# Mutational analysis of a nanobody against an octopus F5/8 type C domain-containing protein

The target was an F5/8 type C domain-containing protein from octopus, or possibly one domain of it.

Target sequence: MLDLALSENGTKIGLATSSDEEYPPENIIDGKTETFWTMTGLFPQEFVLSFPSLMEINEIAILCCNVADLRIESSMKSSLDNDDWNFLAESTLPMLESELTEEKFLVNAKVQYLRFLILSGHDSFASVHKVTINGTSVR

Starting nanobody, numbered sequentially: EVQLVESGGGLVQAGESLRLSCAASGSTEPLLIMGWYRQPPGKQREGVAAITNGGTELYAESVKGRFAISKANAKNTVYLQMNSLRPEDTAVYYCKVLEGTRFYWGQGTQVTVSS

A model of the two together, with the target as the first chain:
């Protein structure tokens, strides 16, 4: 299984609703837990992963801090400039006292884009440290 | 294991200022985020302010413009300057830090703002 979230495998951040020069959204896809994207605005916040080609995915994992209501949507369209998103998963993540929160979603979808909607937080700020995606290229 | 010691709490009148300090010891990795949370009487604990290792400052809306967070890296110490205090700022204030993937909390310091 290849981690499709990694930037070294061609995945890019297609969109993020906020960015800080020290903690940019690209930190989500570098495979490191010590780097992170920090959200610098009001909820809701979002980021979008753009894959280099159509992928078939079966598991999504997110490592984060203070994220509460999370919704994940997908698109098979060839352009990010669309409003045709399909529901994939959602959860209300716990606030852990002693460690970052990791949540995994078992899915079965063909995707060109994955949209992560952070609808609320446990705190006035939140961060995403890493996303891991298991799957294969469609071809 | 990281240990945190808060200080600087107390009783003040509305409109006055206080400065909280939190000293961290026992860390073996850089502290990625240091911050302050508070628990008002009878309410849930809420975030107040945080500062990242890179110096980015984050604030709750209710304290923007009144509170300022800062750090002294050489001392692994974070400060919260609280100006123009209001009775609704009354709470136990907790220091929280992130080392690696683990959070550590201080014991809390009481801040009471009388009208």
């Amino acid at each position: 299984m290849l981690d499709l979230a990694l930037s070294e495998n061609g995945t890019k951040i297609g969109l993020a609703t906020s960015s800080d020069e020290e903690y940019p959204p690209e930190n989500i896809i570098d495979g490191k837990t010590e780097t992170f994207w920090t959200m610098t605005g009001l909820f809701p916040q979002e980021f979008v992963l753009s894959f280099p080609s159509l992928m078939e995915i079966n598991e999504i994992a997110i490592l984060c801090c203070n994220v509460a209501d999370l919704r994940i949507e997908s698109s098979m369209k060839s352009s990010l400039d669309n409003d045709d998103w399909n529901f994939l998963a959602e959860s209300t993540l716990p606030m852990l006292e002693s460690e970052l929160t990791e949540e995994k979603f078992l899915v079965n979808a063909k995707v060109q884009y994955l949209r992560f909607l952070i609808l609320s937080g446990h705190d006035s700020f939140a961060s995403v440290h890493k996303v891991t995606i298991n799957g294969t290229s469609v071809r | 294991e990281v240990q945190l010691v808060e200080s600087g709490g107390g009783l003040v009148q509305a409109g006055e200022s206080l400065r909280l300090s939190c000293a961290a010891s026992g860390s073996t990795e850089p502290l990625l985020i240091m911050g302050w949370y508070r628990q008002p009487p009878g309410k849930q604990r809420e975030g107040v302010a945080a500062i990242t290792n890179g110096g980015t400052e984050l604030y709750a809306e209710s304290v923007k413009g009144r509170f300022a967070i800062s750090k002294a890296n050489a001392k692994n110490t974070v400060y919260l300057q609280m100006n123009s205090l209001r009775p609704e700022d009354t709470a136990v204030y907790y220091c929280k830090v992130l080392e690696g993937t683990r959070f550590y909390w201080g014991q809390g310091t009481q801040v009471t703002v009388s009208s």

All structures and binding effects were predicted rather than measured, and experiments might disagree.

## 1. Leu32 to Phe

Leu32 in CDR1 was mutated to Phe. Its contacts were unknown, since the starting nanobody could not be placed reliably on the target. The mutation was predicted to be deleterious and was discarded. The placement remained uncertain, offering no structural explanation.

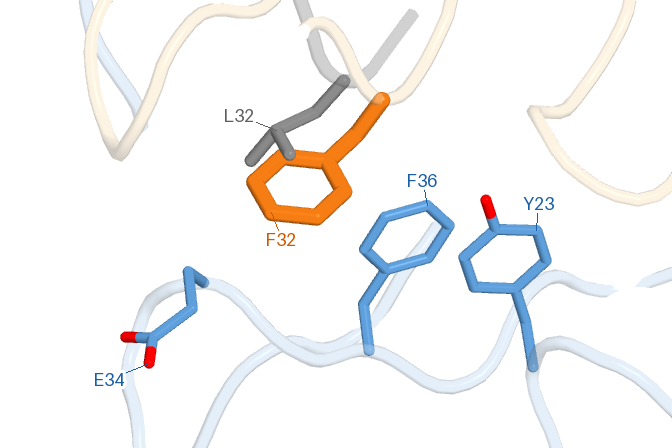
Leu32 (gray) to Phe (orange), with target Tyr23, Glu34 and Phe36 in blue. Each close-up shows one of several predicted models, with close polar atoms joined by dashes; a bond that most other predictions lack is treated as absent in the text.

## 2. Gly54 to Arg

Gly54 in CDR2, likewise without assignable contacts, was changed to Arg. The modelled interface improved, and this variant replaced the starting sequence as the template for further mutations. Arg54 formed a salt bridge with target Glu22, and both packed against target Tyr23 and made a backbone hydrogen bond to it. Pairing a positive charge with this acidic loop probably helped define the nanobody's position.

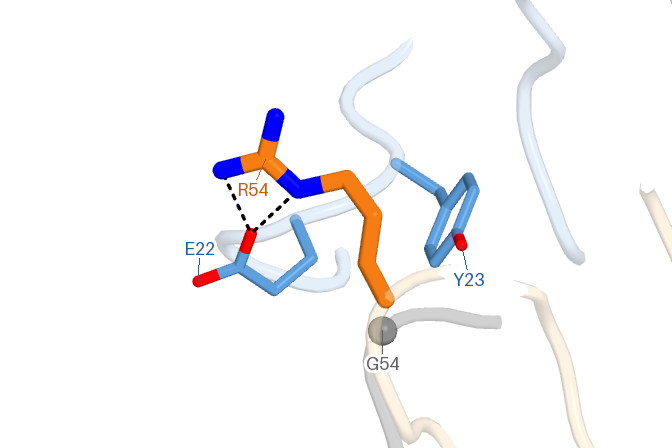
Gly54 to Arg, with target Glu22 and Tyr23.

## 3. Thr101 to Glu

Thr101 in CDR3, which lay against target Leu100 and shared a main-chain hydrogen bond with it, became Glu. The predicted effect was neutral, so Thr stayed. Glu101 kept both interactions and reached target Thr33, while binder Thr56 gained a hydrogen bond to target Asp20. The main chain appeared to matter more here than the side chain.

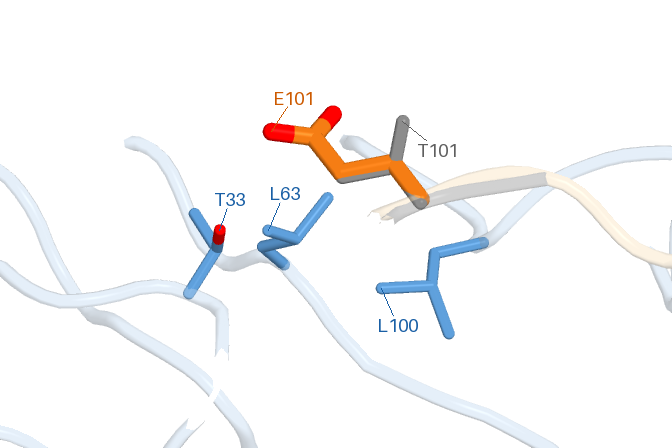
Thr101 to Glu, with target Thr33, Leu63 and Leu100.

## 4. Arg54 to Lys and Tyr59 to Arg

Two CDR2 residues changed together: Arg54, which engaged target Glu22 and Tyr23, became Lys, and Tyr59, which grazed target Ser124 and Phe125, became Arg. The pair was computed to be favorable, and both entered the template. Lys54 lacked the salt bridge but lay against Glu22 and Tyr23 and kept the backbone bond. Arg59 only brushed Ser124, and binder Trp105 gained a hydrogen bond to target Glu97. Neither mutation could be credited alone.

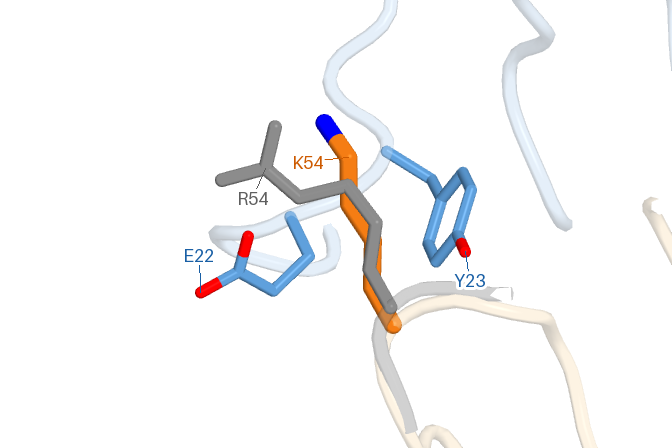
Arg54 to Lys, with target Glu22 and Tyr23.

## 5. Leu98 to Thr

Leu98 in CDR3, resting on target Leu100, was replaced by Thr. The modelled interface deteriorated, and Leu was retained. Thr98 made no persistent target contact, suggesting that this shorter, more polar side chain could not sustain the hydrophobic pairing.

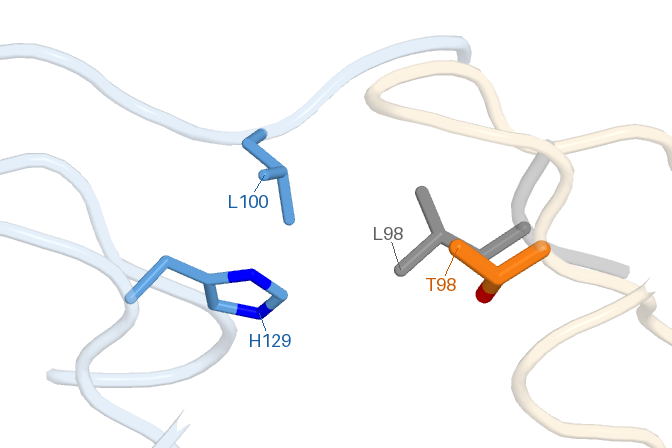
Leu98 to Thr, with target Leu100 and His129.

## 6. Phe103 to Asn

Phe103 in CDR3 covered target Cys65 and the loop from Glu97 to Leu100, with a main-chain hydrogen bond to Ser98. Its mutation to Asn was predicted to be strongly deleterious and was rejected. The nanobody no longer had a reliable placement, probably because a small polar amide could not replace the ring's broad nonpolar surface.

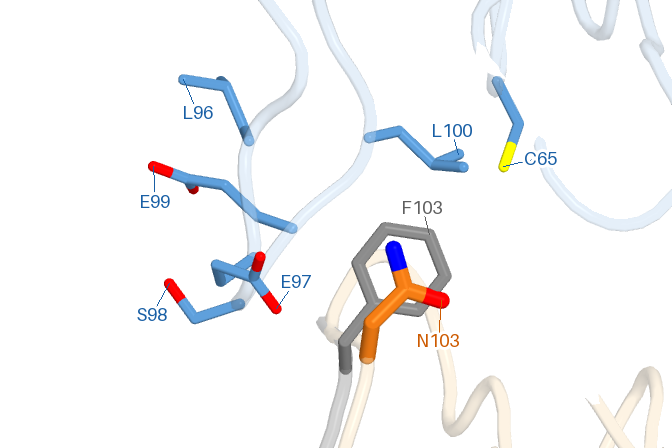
Phe103 to Asn, with target Cys65 and Leu96 through Leu100.

## 7. Phe103 to Leu

The same Phe103, spanning target Cys65 and Glu97 through Leu100, was next changed to Leu. This was computed to be unfavorable, leaving the template unchanged. Leu103 kept the main-chain bond and the packing on Glu97 through Glu99, but lost Cys65 and Leu100. Its reduced reach apparently outweighed new contacts from binder Tyr37 to target Asn66 and Asp123 in this template.

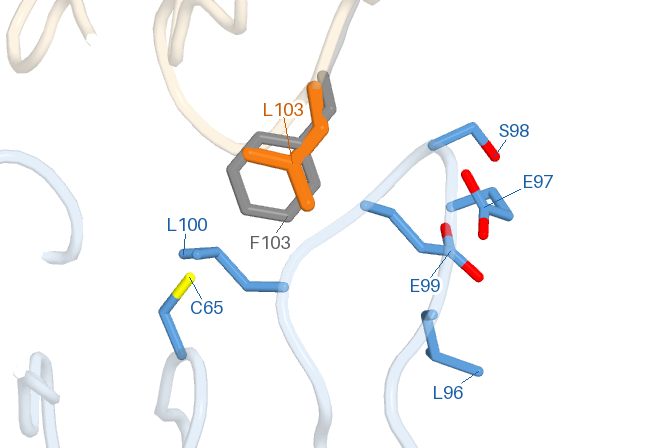
Phe103 to Leu, with target Cys65 and Leu96 through Leu100.

## 8. Ile33 to Met

Ile33 in CDR1, in contact with target Phe36, became Met. The mutation was predicted to be beneficial and was carried forward. Met33 touched both Phe36 and Phe125 of the target, although binder Trp105 lost its bond to target Glu97. A longer, flexible side chain may have fitted these aromatic rings better than branched Ile.

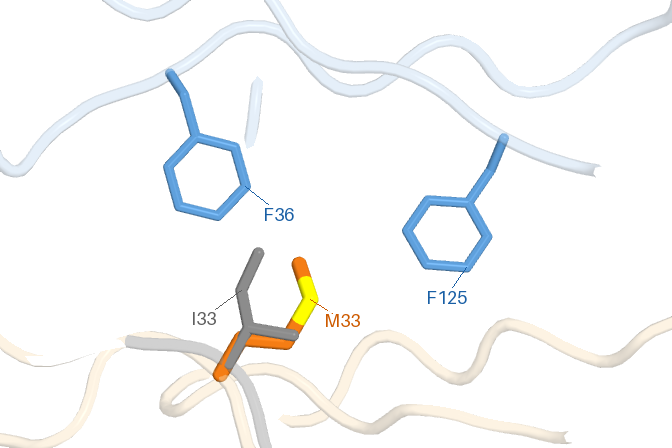
Ile33 to Met, with target Phe36 and Phe125.

## 9. Asn53 to Lys

Asn53 in CDR2, hydrogen-bonded to target Tyr23, was mutated to Lys. The modelled interface improved, and Lys53 joined the template. It lost that bond and only skimmed Tyr23, so direct contacts did not explain the gain. Longer-range attraction to the acidic loop was one possibility.

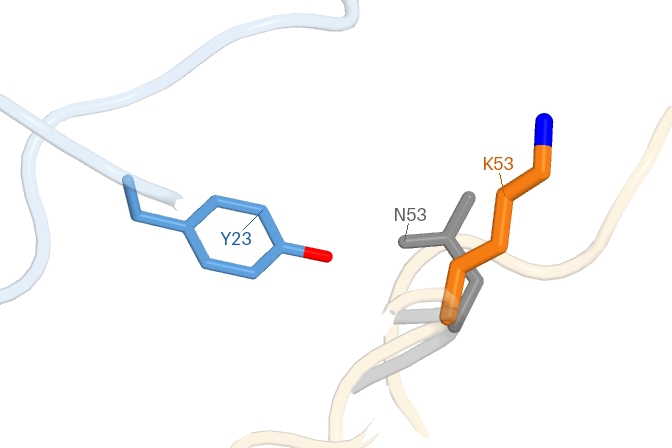
Asn53 to Lys, with target Tyr23.

## 10. Thr52 to Met

Thr52 in CDR2 lay against target Tyr23 and Phe36 and hydrogen-bonded to the former. Replacing it with Met was computed to be favorable, giving a new template. Met52 contacted both rings without the hydrogen bond, and binder Lys53 gained a backbone bond to Tyr23. Binder Met33, Tyr37 and Phe103 lost interactions with target Phe36, Asp123 and Glu97, respectively. A better fit of Met against the rings presumably offset these losses.

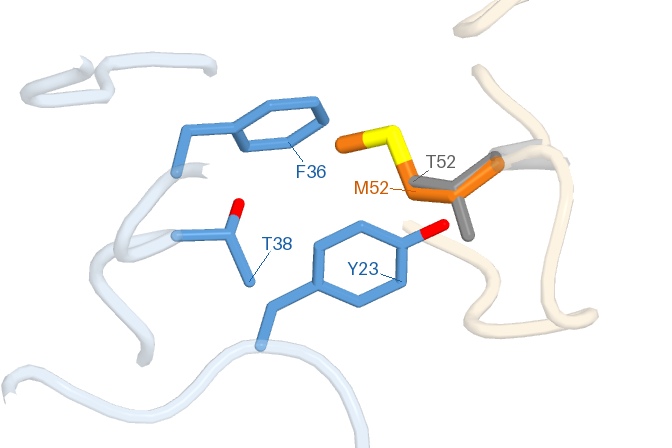
Thr52 to Met, with target Tyr23, Phe36 and Thr38.

## 11. Leu32 to Gly and Lys53 to Arg

Leu32, which leaned on target Glu34, became Gly, while Lys53, with its backbone bond to target Tyr23, became Arg. Together they were predicted to be strongly deleterious, and neither was kept. The complex lost its well-defined arrangement. Gly may have removed packing and loosened CDR1, but its effect could not be separated from that of Arg.

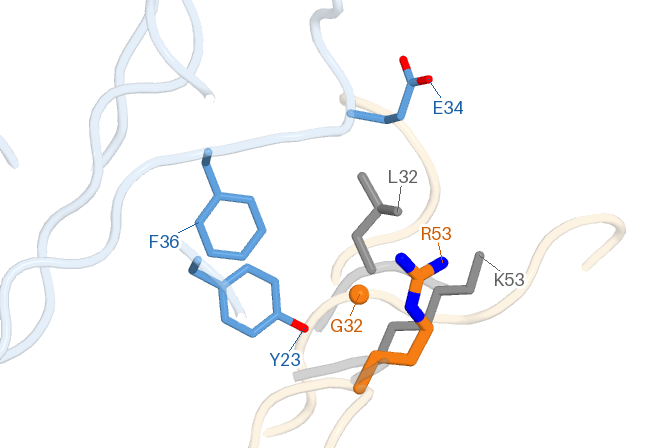
Leu32 to Gly and Lys53 to Arg, with target Tyr23, Glu34 and Phe36.

## 12. Met52 to Val

Met52, set against target Tyr23 and Phe36, was changed to Val. The modelled interface deteriorated sharply, so Met remained. Val52 still touched both rings and binder Met33 regained Phe36, but binder Thr56 lost its packing on Tyr23. Since Thr and Val both fared worse than Met, the site seemed to prefer a long, unbranched side chain.

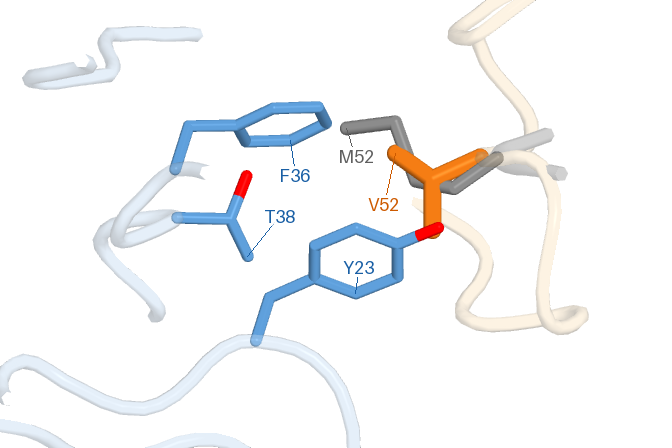
Met52 to Val, with target Tyr23, Phe36 and Thr38.

## 13. Thr56 to Tyr

Thr56 in CDR2 contacted target Asp20 and Tyr23, forming a hydrogen bond with Asp20. Mutation to Tyr was computed to be highly unfavorable and was dropped. Tyr56 extended its contacts to target Thr38 and Thr40, and binder Tyr37 regained its bond to target Asp123, but the Asp20 bond disappeared. A small, well-placed hydroxyl was probably worth more than added surface.

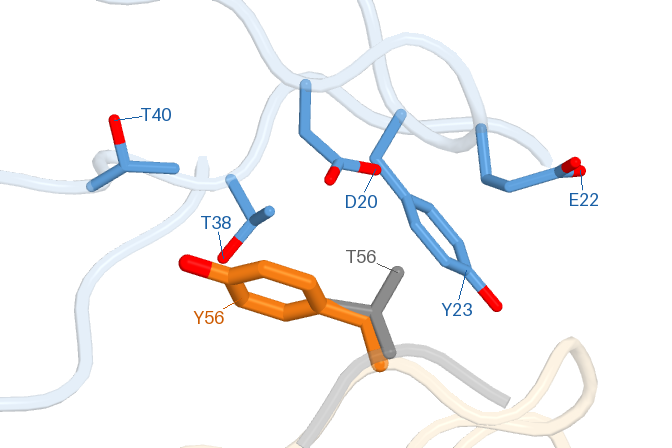
Thr56 to Tyr, with target Asp20, Tyr23, Thr38 and Thr40.

## 14. Arg59 to Phe

Arg59, by then in glancing contact with target Phe125, became Phe. The mutation was predicted to be neutral, and the template kept Arg. Phe59 made similarly marginal contact, consistent with a tolerant position at the edge of the interface.

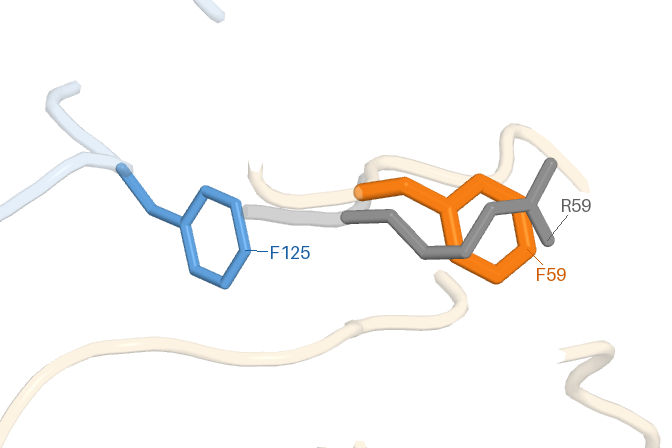
Arg59 to Phe, with target Phe125.

## 15. Lys54 to Phe

Lys54, lying along target Glu22 and Tyr23, was replaced by Phe. The modelled interface deteriorated markedly, and the mutation was rejected. Phe54 preserved both contacts and the backbone bond to Tyr23, pointing to the loss of positive charge beside Glu22 as the likely cause.

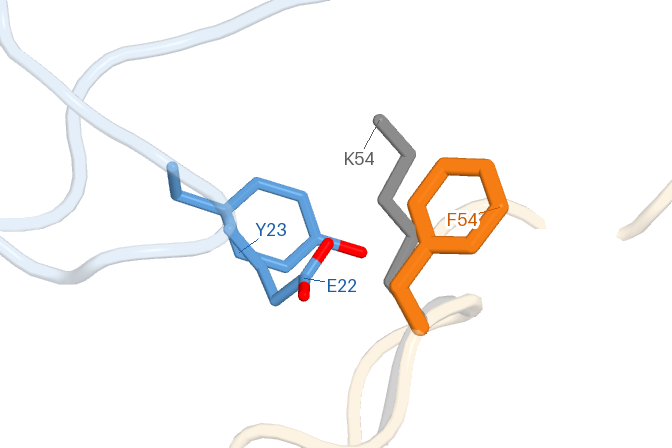
Lys54 to Phe, with target Glu22 and Tyr23.

## 16. Phe103 to Leu

Phe103, now touching target Cys65 and Ser98 through Leu100, was again mutated to Leu. In this template the change was predicted to be neutral, and Phe stayed. Leu103 kept the Ser98 main-chain bond and again lost Cys65 and Leu100, but reached target Glu97, which Phe no longer touched. That compensation may explain the difference from trial 7.

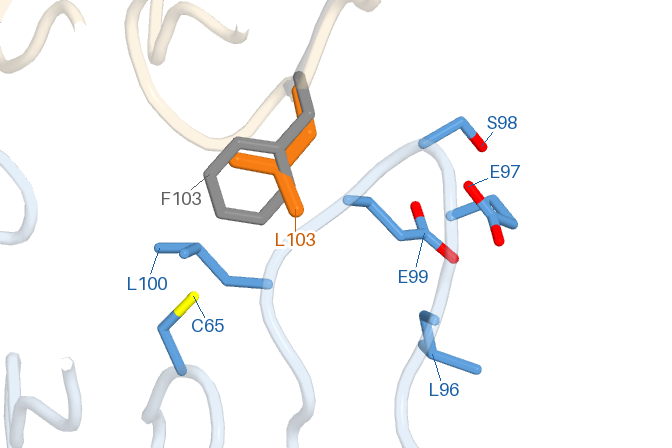
Phe103 to Leu, with target Cys65 and Leu96 through Leu100.

## 17. Lys54 to Gly

Lys54, still against target Glu22 and Tyr23, was reverted to Gly. The reversion was computed to be strongly unfavorable and was not adopted. Only the backbone bond to Tyr23 survived. Alongside the Arg and Phe variants, this suggested a need for a long, positively charged side chain.

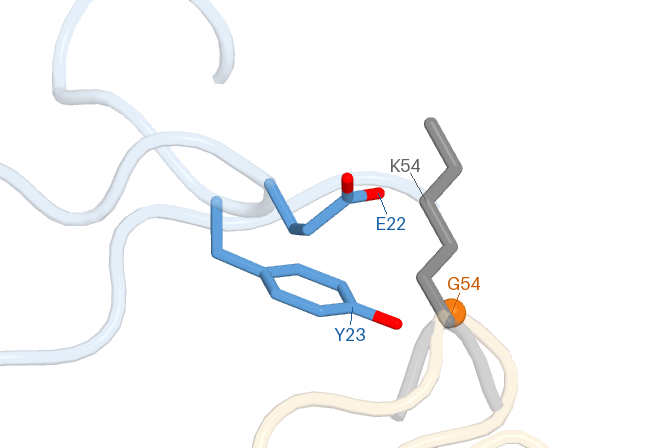
Lys54 to Gly, with target Glu22 and Tyr23.

## 18. Thr101 to Gln

Thr101, packed against and hydrogen-bonded to target Leu100, became Gln. The predicted effect was neutral, and the template stood. Like Glu, Gln preserved both interactions and added target Thr33, again implying that the main chain did most of the work.

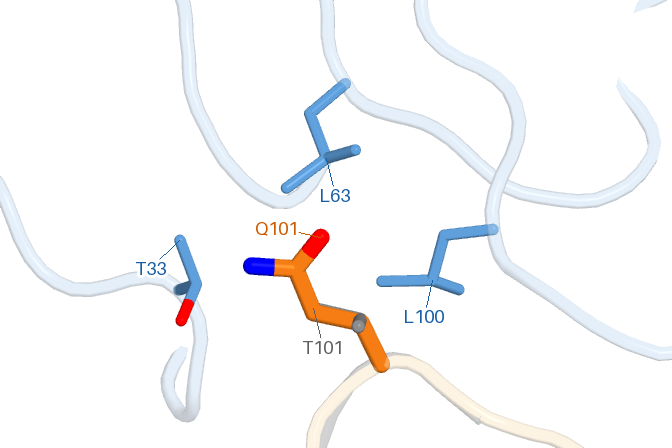
Thr101 to Gln, with target Thr33, Leu63 and Leu100.

## The final design and the target's preferences

The best design carried Ile33 to Met, Thr52 to Met, Asn53 to Lys, Gly54 to Lys and Tyr59 to Arg. It was predicted to be far better than the starting nanobody, with a confidently modelled interface.

Final sequence: EVQLVESGGGLVQAGESLRLSCAASGSTEPLLMMGWYRQPPGKQREGVAAIMKKGTELRAESVKGRFAISKANAKNTVYLQMNSLRPEDTAVYYCKVLEGTRFYWGQGTQVTVSS

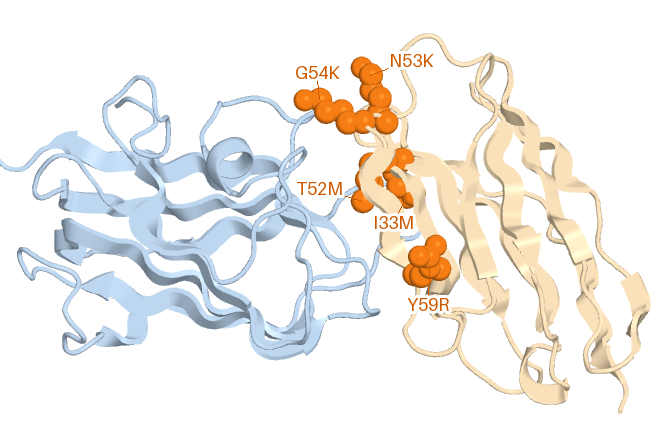
The final complex, with the target pale blue, the nanobody pale orange and mutated side chains as orange spheres.

At the target's acidic loop from Asp20 to Tyr23, the predictions favored a CDR2 with Lys or Arg at 54, Lys at 53, and a small hydrogen-bonding Thr at 56. Against target Tyr23, Phe36 and Phe125, they favored flexible, nonpolar Met at binder positions 52 and 33. Binder Ala50 and Leu58 also met Phe125, and Leu32 met target Glu34.

Along the target's loop from Glu97 to Leu100, the predictions favored large hydrophobic CDR3 residues: Leu at 98 and Phe at 103, where Leu matched Phe only in the later template. Main-chain hydrogen bonds from binder positions 101 and 103 held this loop, while framework Arg45 and Trp105 engaged Glu97. Positions 59 and 101 tolerated the substitutions tried. The models argued against uncharged residues at 54, short branched ones at 52, a bulky ring at 56, small polar ones at 98 or 103, and Gly32 combined with Arg53.